Designing a minibinder against a ribonuclease P protein

The surface covered by the binder is a patch of sheet, flanking helices and loops on the ribonuclease P protein component from Syntrophomonadaceae. Lysines and arginines surround a group of aromatic and aliphatic side chains. The binder is a helical protein of 66 residues.

Target sequence: MFSKENRISRPKEYNNIYKYGKKRLGRYIILFYIKNNLELNRFGFVASKKIGNAVTRNRAKRIMRSIVRQKVFIKNGYDIVIVTKRNIVGAEFKDIEKDFDKVTQKEGLC

Starting binder sequence: MEYLIEQAEQFAKDEDDLEAFAEIIIERAAEFGYSKKEIEDLIKKSKKNPKLYKFMKKEYKEYLKQ

A model of the two together, with the target as the first chain:
Amino acid sequence: MFSKENRISRPKEYNNIYKYGKKRLGRYIILFYIKNNLELNRFGFVASKKIGNAVTRNRAKRIMRSIVRQKVFIKNGYDIVIVTKRNIVGAEFKDIEKDFDKVTQKEGLC
Amino acid sequence: MEYLIEQAEQFAKDEDDLEAFAEIIIERAAEFGYSKKEIEDLIKKSKKNPKLYKFMKKEYKEYLKQ
């Protein structure tokens, strides 16, 4: 799922998604997404510096990757950026997953 | 980056949302090579939303410490 072809890596790609993409705000995350010209979904994970040091931020990103890896996307060809909010630090994995499910289902992605 | 200020004003539901938008705005401006003056001008454009303005100033101050 997260090979190089499934990653958003270039600054211009992030800016395009932030500028023109759709947004859905959850309790712990903000979802940004836009149609790409590929046949697959690509992902970017952004951890707020407010959640802690680099170790804590990388753990939050690993949690998000684990959640995304387990999901079946019913839409393909989207660039999807997931931004964590500060309050994710106190959340359990199950609550973060529930938030992700709610947000992505409301947008018809999962 | 002005579009992100507008999005924060339109979509943010609480202060955690505003803080997240502020962090995104400052980090993206810095990555795209905005000068100090350009970032300060960007922050001034958020003055209409006092809470967002406060978060953007804080984020830039924290960014400068890195």

Binder helix 1 lies against target Y18, K19 and K23. Helix 2 crosses the sheet at target F32 and V83, reaching target P11 and N15 on one side and S48, K49, K85 and R86 on the other. Helix 4 approaches target K50. All structures here are computed, as is every judgment of whether a change strengthens, weakens or preserves binding; nothing is measured. Substitutions always refer to the binder, and each variant is built from and compared with the best design so far, initially the starting sequence.

1. Q7M with A12M ranks far worse. In helix 1, binder Q7 hydrogen-bonds to the backbone of target Y18 and touches K23, while the loop residue A12 only grazes target L25. Methionine cannot replace that hydrogen bond and adds bulk in the loop. The variant has no reliable bound structure, and either change could be responsible.

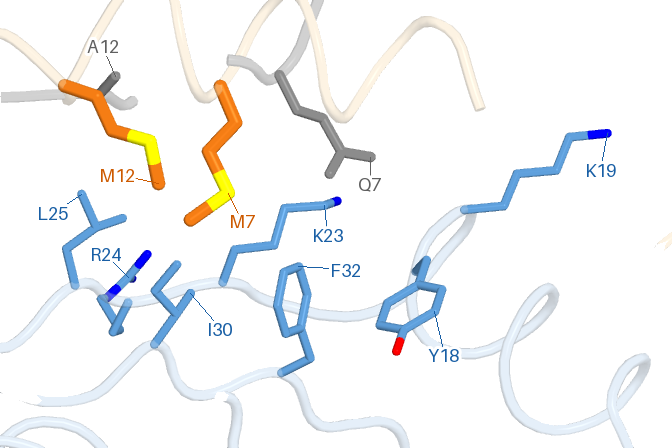
Q7M and A12M near target Y18, K23 and L25, with old side chains in gray, new ones in orange and target residues in blue. In every panel, a dashed line is a polar contact in that particular model; the description keeps to bonds found in a majority of the models.

2. Y3F with R28Q is expected to be a weaker binder. Binder Y3, in helix 1, rests against target Y18 and K19. Binder R28, in helix 2, touches target Y18 and hydrogen-bonds to N15 and the backbone of P11. The pair removes a hydroxyl and shortens a polar side chain, but its placement is too uncertain to show which matters.

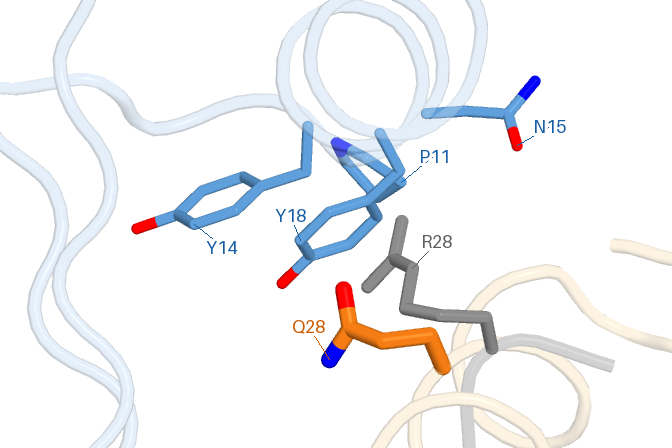
R28Q beside target P11, N15 and Y18.

3. With Y3N alone, predicted binding is much weaker. No dependable complex emerges, but the loss belongs to this position. Small, polar asparagine probably cannot cover target Y18 and the hydrocarbon stem of K19 as a ring does.

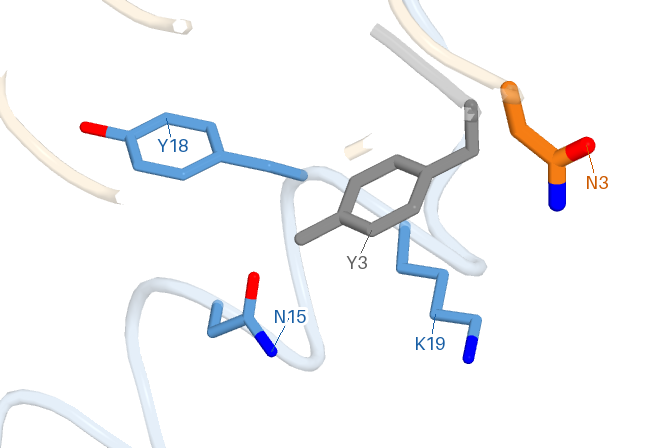
Y3N beside target N15, Y18 and K19.

4. Y3L with R28L ranks far worse. Two leucines replace the binder's ring against target Y18 and K19 and its hydrogen-bond donor to P11 and N15. The new contacts cannot be read with confidence, and a double substitution cannot condemn either leucine individually.

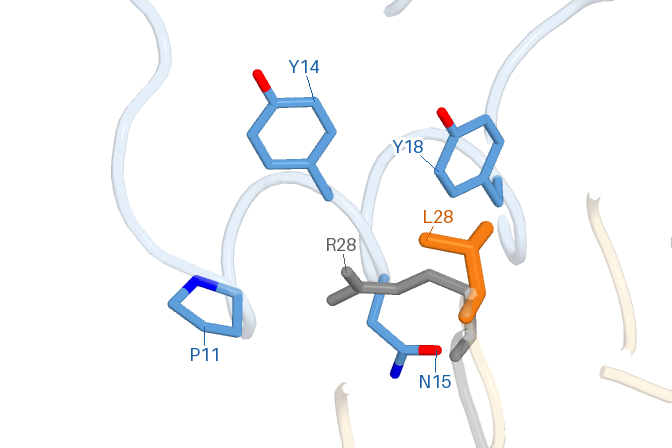
R28L beside target P11, N15 and Y18.

5. E23D with E27M weakens predicted binding. In helix 2, binder E23 hydrogen-bonds to target S48 and the backbone of K49, and E27 forms a salt bridge with K49. Shortening one acid and removing the other may loosen the hold on this edge, although the model leaves the binder's position unresolved.

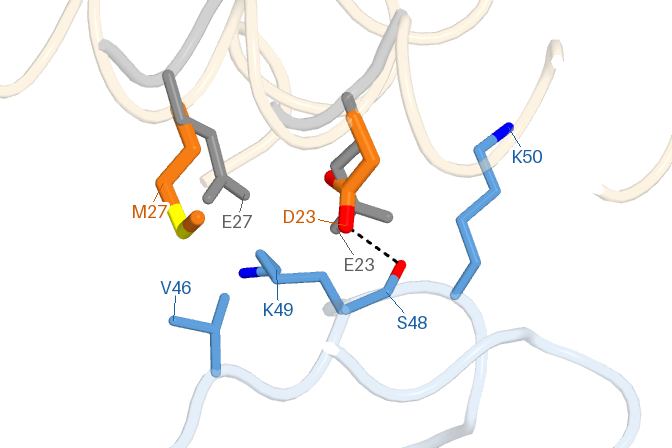
E23D and E27M near target S48, K49 and K50.

6. K13N with E19R is expected to be a much weaker binder. Binder K13, in a loop, only brushes target L25, whereas E19 in helix 2 touches target K50 and forms a salt bridge with R86. Putting arginine between those positive charges is the likelier problem, but there is neither a trustworthy structure nor a single substitution to confirm it.

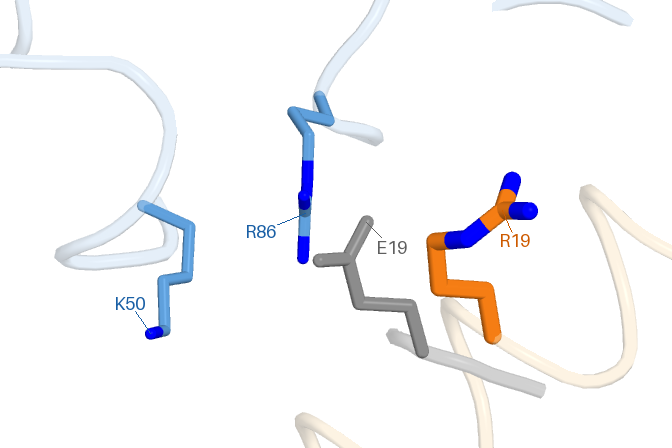
E19R beside target K50 and R86.

7. D14M with E59P ranks far worse. Binder D14 sits in a loop with marginal contact to target K85, and E59 forms a salt bridge with target K50. The pair removes acids near a basic surface, and proline may also distort helix 4. With no settled binding arrangement, these effects cannot be separated.

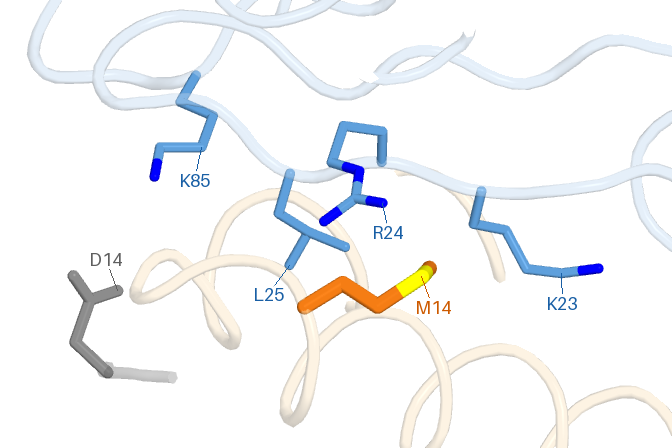
D14M near target L25 and K85, with the variant laid onto the earlier design's pose.

8. Y3W leaves predicted binding about the same. Tryptophan lies against target Y18 and K19 just as tyrosine does, although binder L4 loses its contact with Y18. Set beside the asparagine result, this suggests that a broad aromatic face suits the site. The starting sequence remains the best design so far.

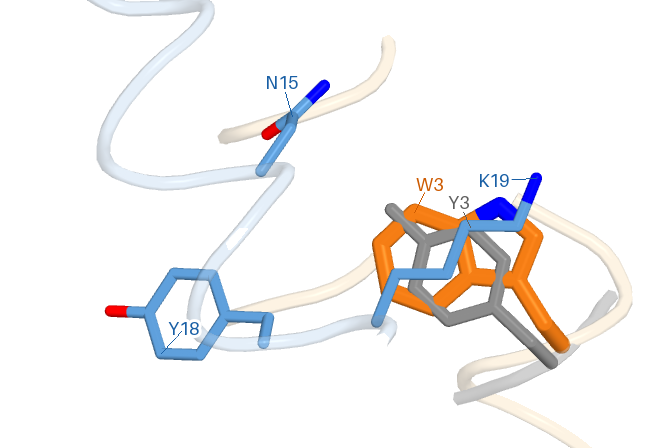
Y3W beside target N15, Y18 and K19.

9. R28Q with F32L ranks better. Binder Q28 still touches target Y18 but lacks arginine's hydrogen bonds to P11 and N15. At the binder's position 32, also in helix 2, leucine keeps contact with target P11 and N15 and lets go of K12. Meanwhile, binder Y3 gains a hydrogen bond to target N15. Smaller side chains may let this corner settle more comfortably, though neither can take sole credit. Both substitutions are carried forward.

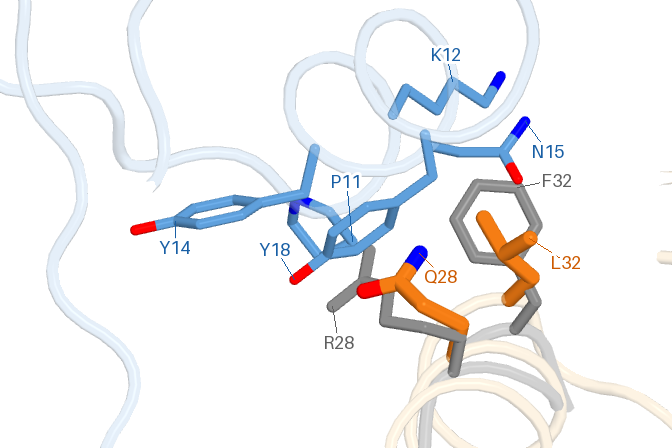
R28Q and F32L near target P11, K12, N15 and Y18.

10. Q28L gives stronger predicted binding. Where glutamine touches only target Y18, leucine also reaches P11 and N15, suggesting that nonpolar packing suits this niche. Binder Y3 adds a hydrogen bond to the backbone of target N15, while binder E19 loses some packing against target R86. L28 is kept. In hindsight, the loss in variant 4 may owe more to Y3L, though the binder's position 32 also differs there.

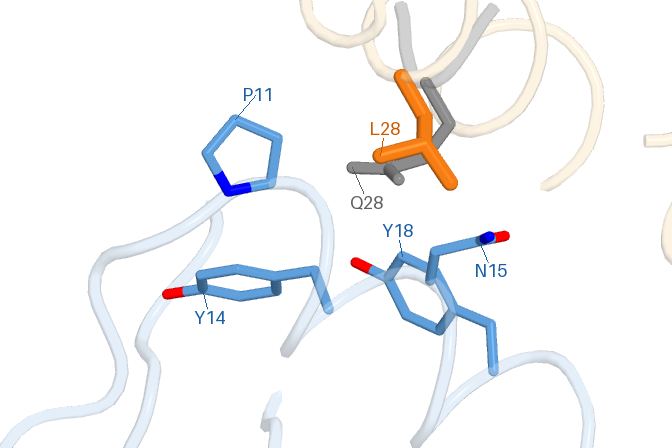
Q28L beside target P11, N15 and Y18.

11. Y3F with E23D ranks far worse. The hydroxyl of binder Y3 now hydrogen-bonds to both the side chain and backbone of target N15, which phenylalanine cannot do. Aspartate also shortens the binder's reach toward target S48 and K49. The predicted complex is unreliable, and the blame cannot be divided.

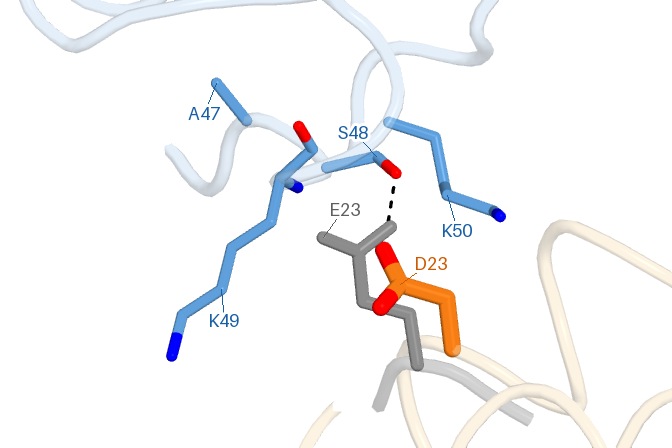
E23D beside target S48, K49 and K50.

12. Y3M is expected to be a much weaker binder. Methionine is hydrophobic but offers neither a flat ring for target Y18 and K19 nor a hydroxyl for N15. Although the variant cannot be placed with confidence, the result implies that hydrophobicity alone is insufficient here.

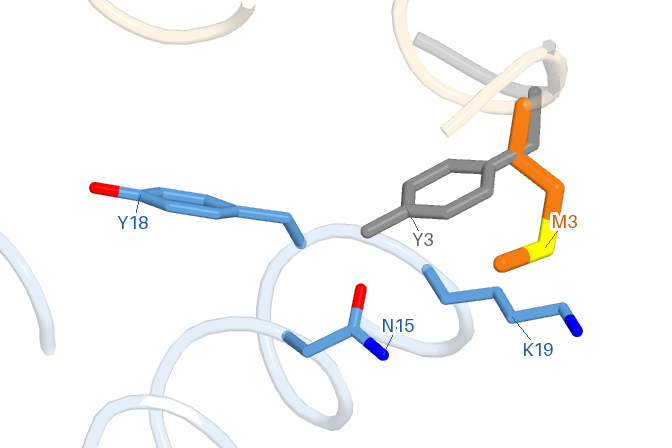
Y3M near target N15, Y18 and K19, with the variant laid onto the earlier design's pose.

13. For Y3F with N49H, predicted binding is far weaker, and the bound arrangement is uncertain. Binder N49 lies in a loop without lasting target contact, so suspicion falls on the lost hydrogen bonds from Y3 to target N15. An indirect effect of histidine on the binder's fold remains possible.

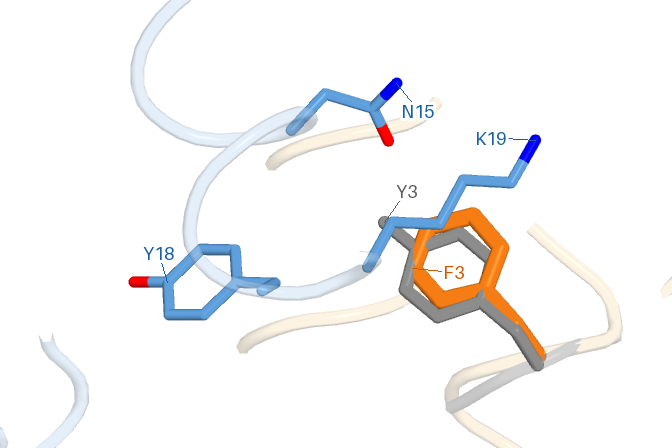
Y3F beside target N15, Y18 and K19.

14. D17I with L28I ranks far worse. Binder D17, in helix 2, touches target L25 and forms a salt bridge with K85, which isoleucine cannot maintain. At position 28, isoleucine branches closer to the backbone than leucine and may fit less well among target P11, N15 and Y18. No credible pose is available to distinguish these explanations.

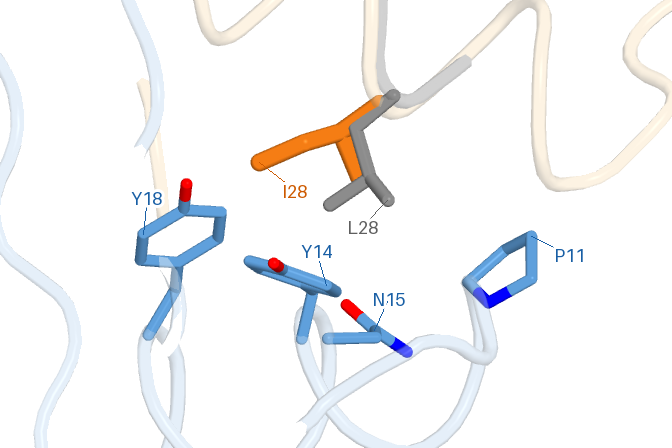
L28I near target P11, N15 and Y18, with the variant laid onto the earlier design's pose.

15. E23D with K58E is expected to be a stronger binder. In helix 4, binder K58 holds a positive charge close to target R86; glutamate removes that repulsion and forms a salt bridge with target K50. Binder D23 keeps the hydrogen bond to target S48, but both it and binder E27 lose their links to K49. Binder E19 regains its packing against target R86. The charge reversal is the plausible source of the gain, although it is not tested alone. Both substitutions are carried forward, so E23D can be accommodated despite its presence in variants 5 and 11.

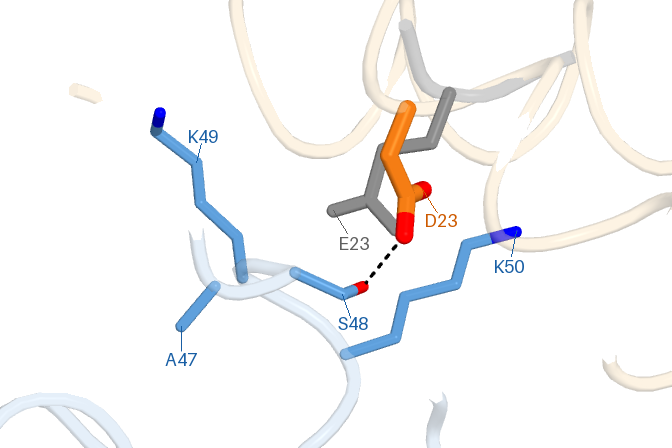
E23D beside target S48, K49 and K50.

16. L4I with I24E ranks far worse. Binder L4 touches target Y18 from helix 1, and I24 sits at the center of the interface against target Y18, F32 and V83. Burying a charge in that hydrophobic patch is probably costly, but the model gives no firm placement, and L4I may contribute.

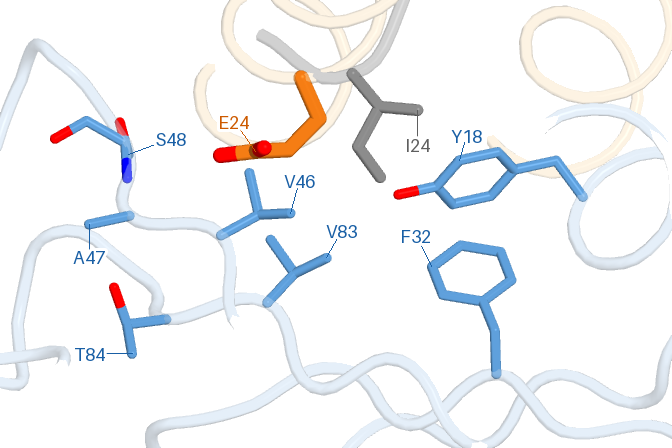
I24E near target Y18, F32 and V83.

17. F11L with E38Q ranks about the same. In helix 1, leucine preserves the contact of binder F11 with target K23 and adds one with L25. Position 38, in helix 3, has no persistent target contact before or after. A ring seems dispensable at position 11, but the best design so far is unchanged.

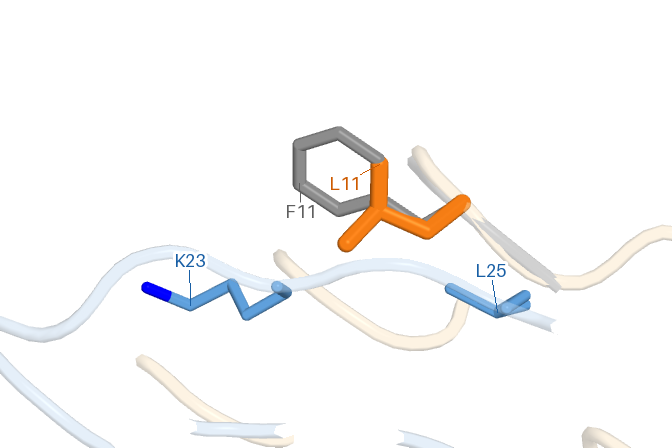
F11L beside target K23 and L25.

18. Y3F with L28Q gives weaker predicted binding. Binder F3 lies against target N15, Y18 and K19 but loses the hydrogen bonds to N15. Binder Q28 hydrogen-bonds to the backbone of target P11 and touches Y14, N15 and Y18. Elsewhere, binder E59 gains hydrogen bonds to target S48 and the K49 backbone, and binder Y63 meets K49. These added contacts do not explain the decline, which is consistent with losing the hydroxyl and undoing the gain of variant 10.

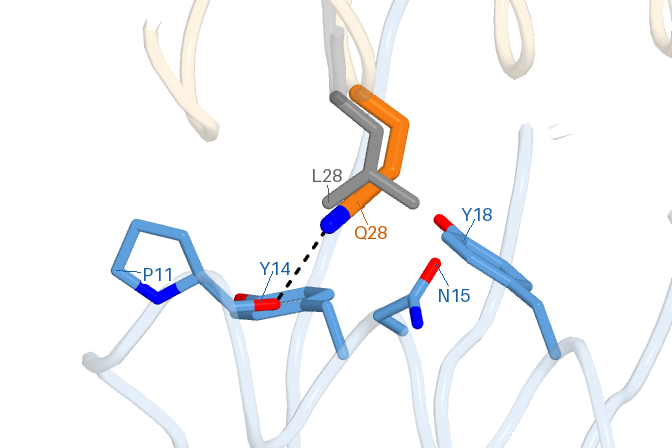
L28Q beside target P11, Y14, N15 and Y18.

The best design overall is variant 15, carrying E23D, R28L, F32L and K58E. It ranks far better than the start, and its interface is predicted with confidence.

Final binder sequence: MEYLIEQAEQFAKDEDDLEAFADIIIELAAELGYSKKEIEDLIKKSKKNPKLYKFMKEEYKEYLKQ

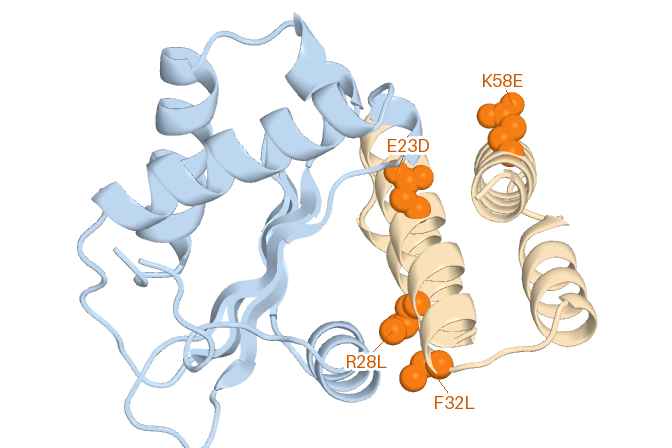
The final complex, with the target in pale blue, the binder in pale orange and side chains that differ from the start as orange spheres.

The predictions favor a hydrophobic center on the binder, with F21 against target I30 and F32, I24 against target Y18, F32 and V83, and leucines at 28 and 32 covering target P11 and N15. Binder position 3 favors a large aromatic residue against target Y18 and K19. Tyrosine also hydrogen-bonds to N15, and tryptophan is comparable in the starting background. The preferences at positions 3 and 28 are the best supported, because single substitutions test them.

Around that center, the predictions favor polar and acidic partners: binder Q7 for the backbone of target Y18, D17 for K85, E19 for R86, D23 for S48 and E58 for K50. They argue against asparagine or methionine at position 3. More tentatively, since the evidence comes from paired changes, they also disfavor losing the Y3 hydroxyl, burying a charge at position 24, putting proline in helix 4, and facing target K50 and R86 with positive side chains.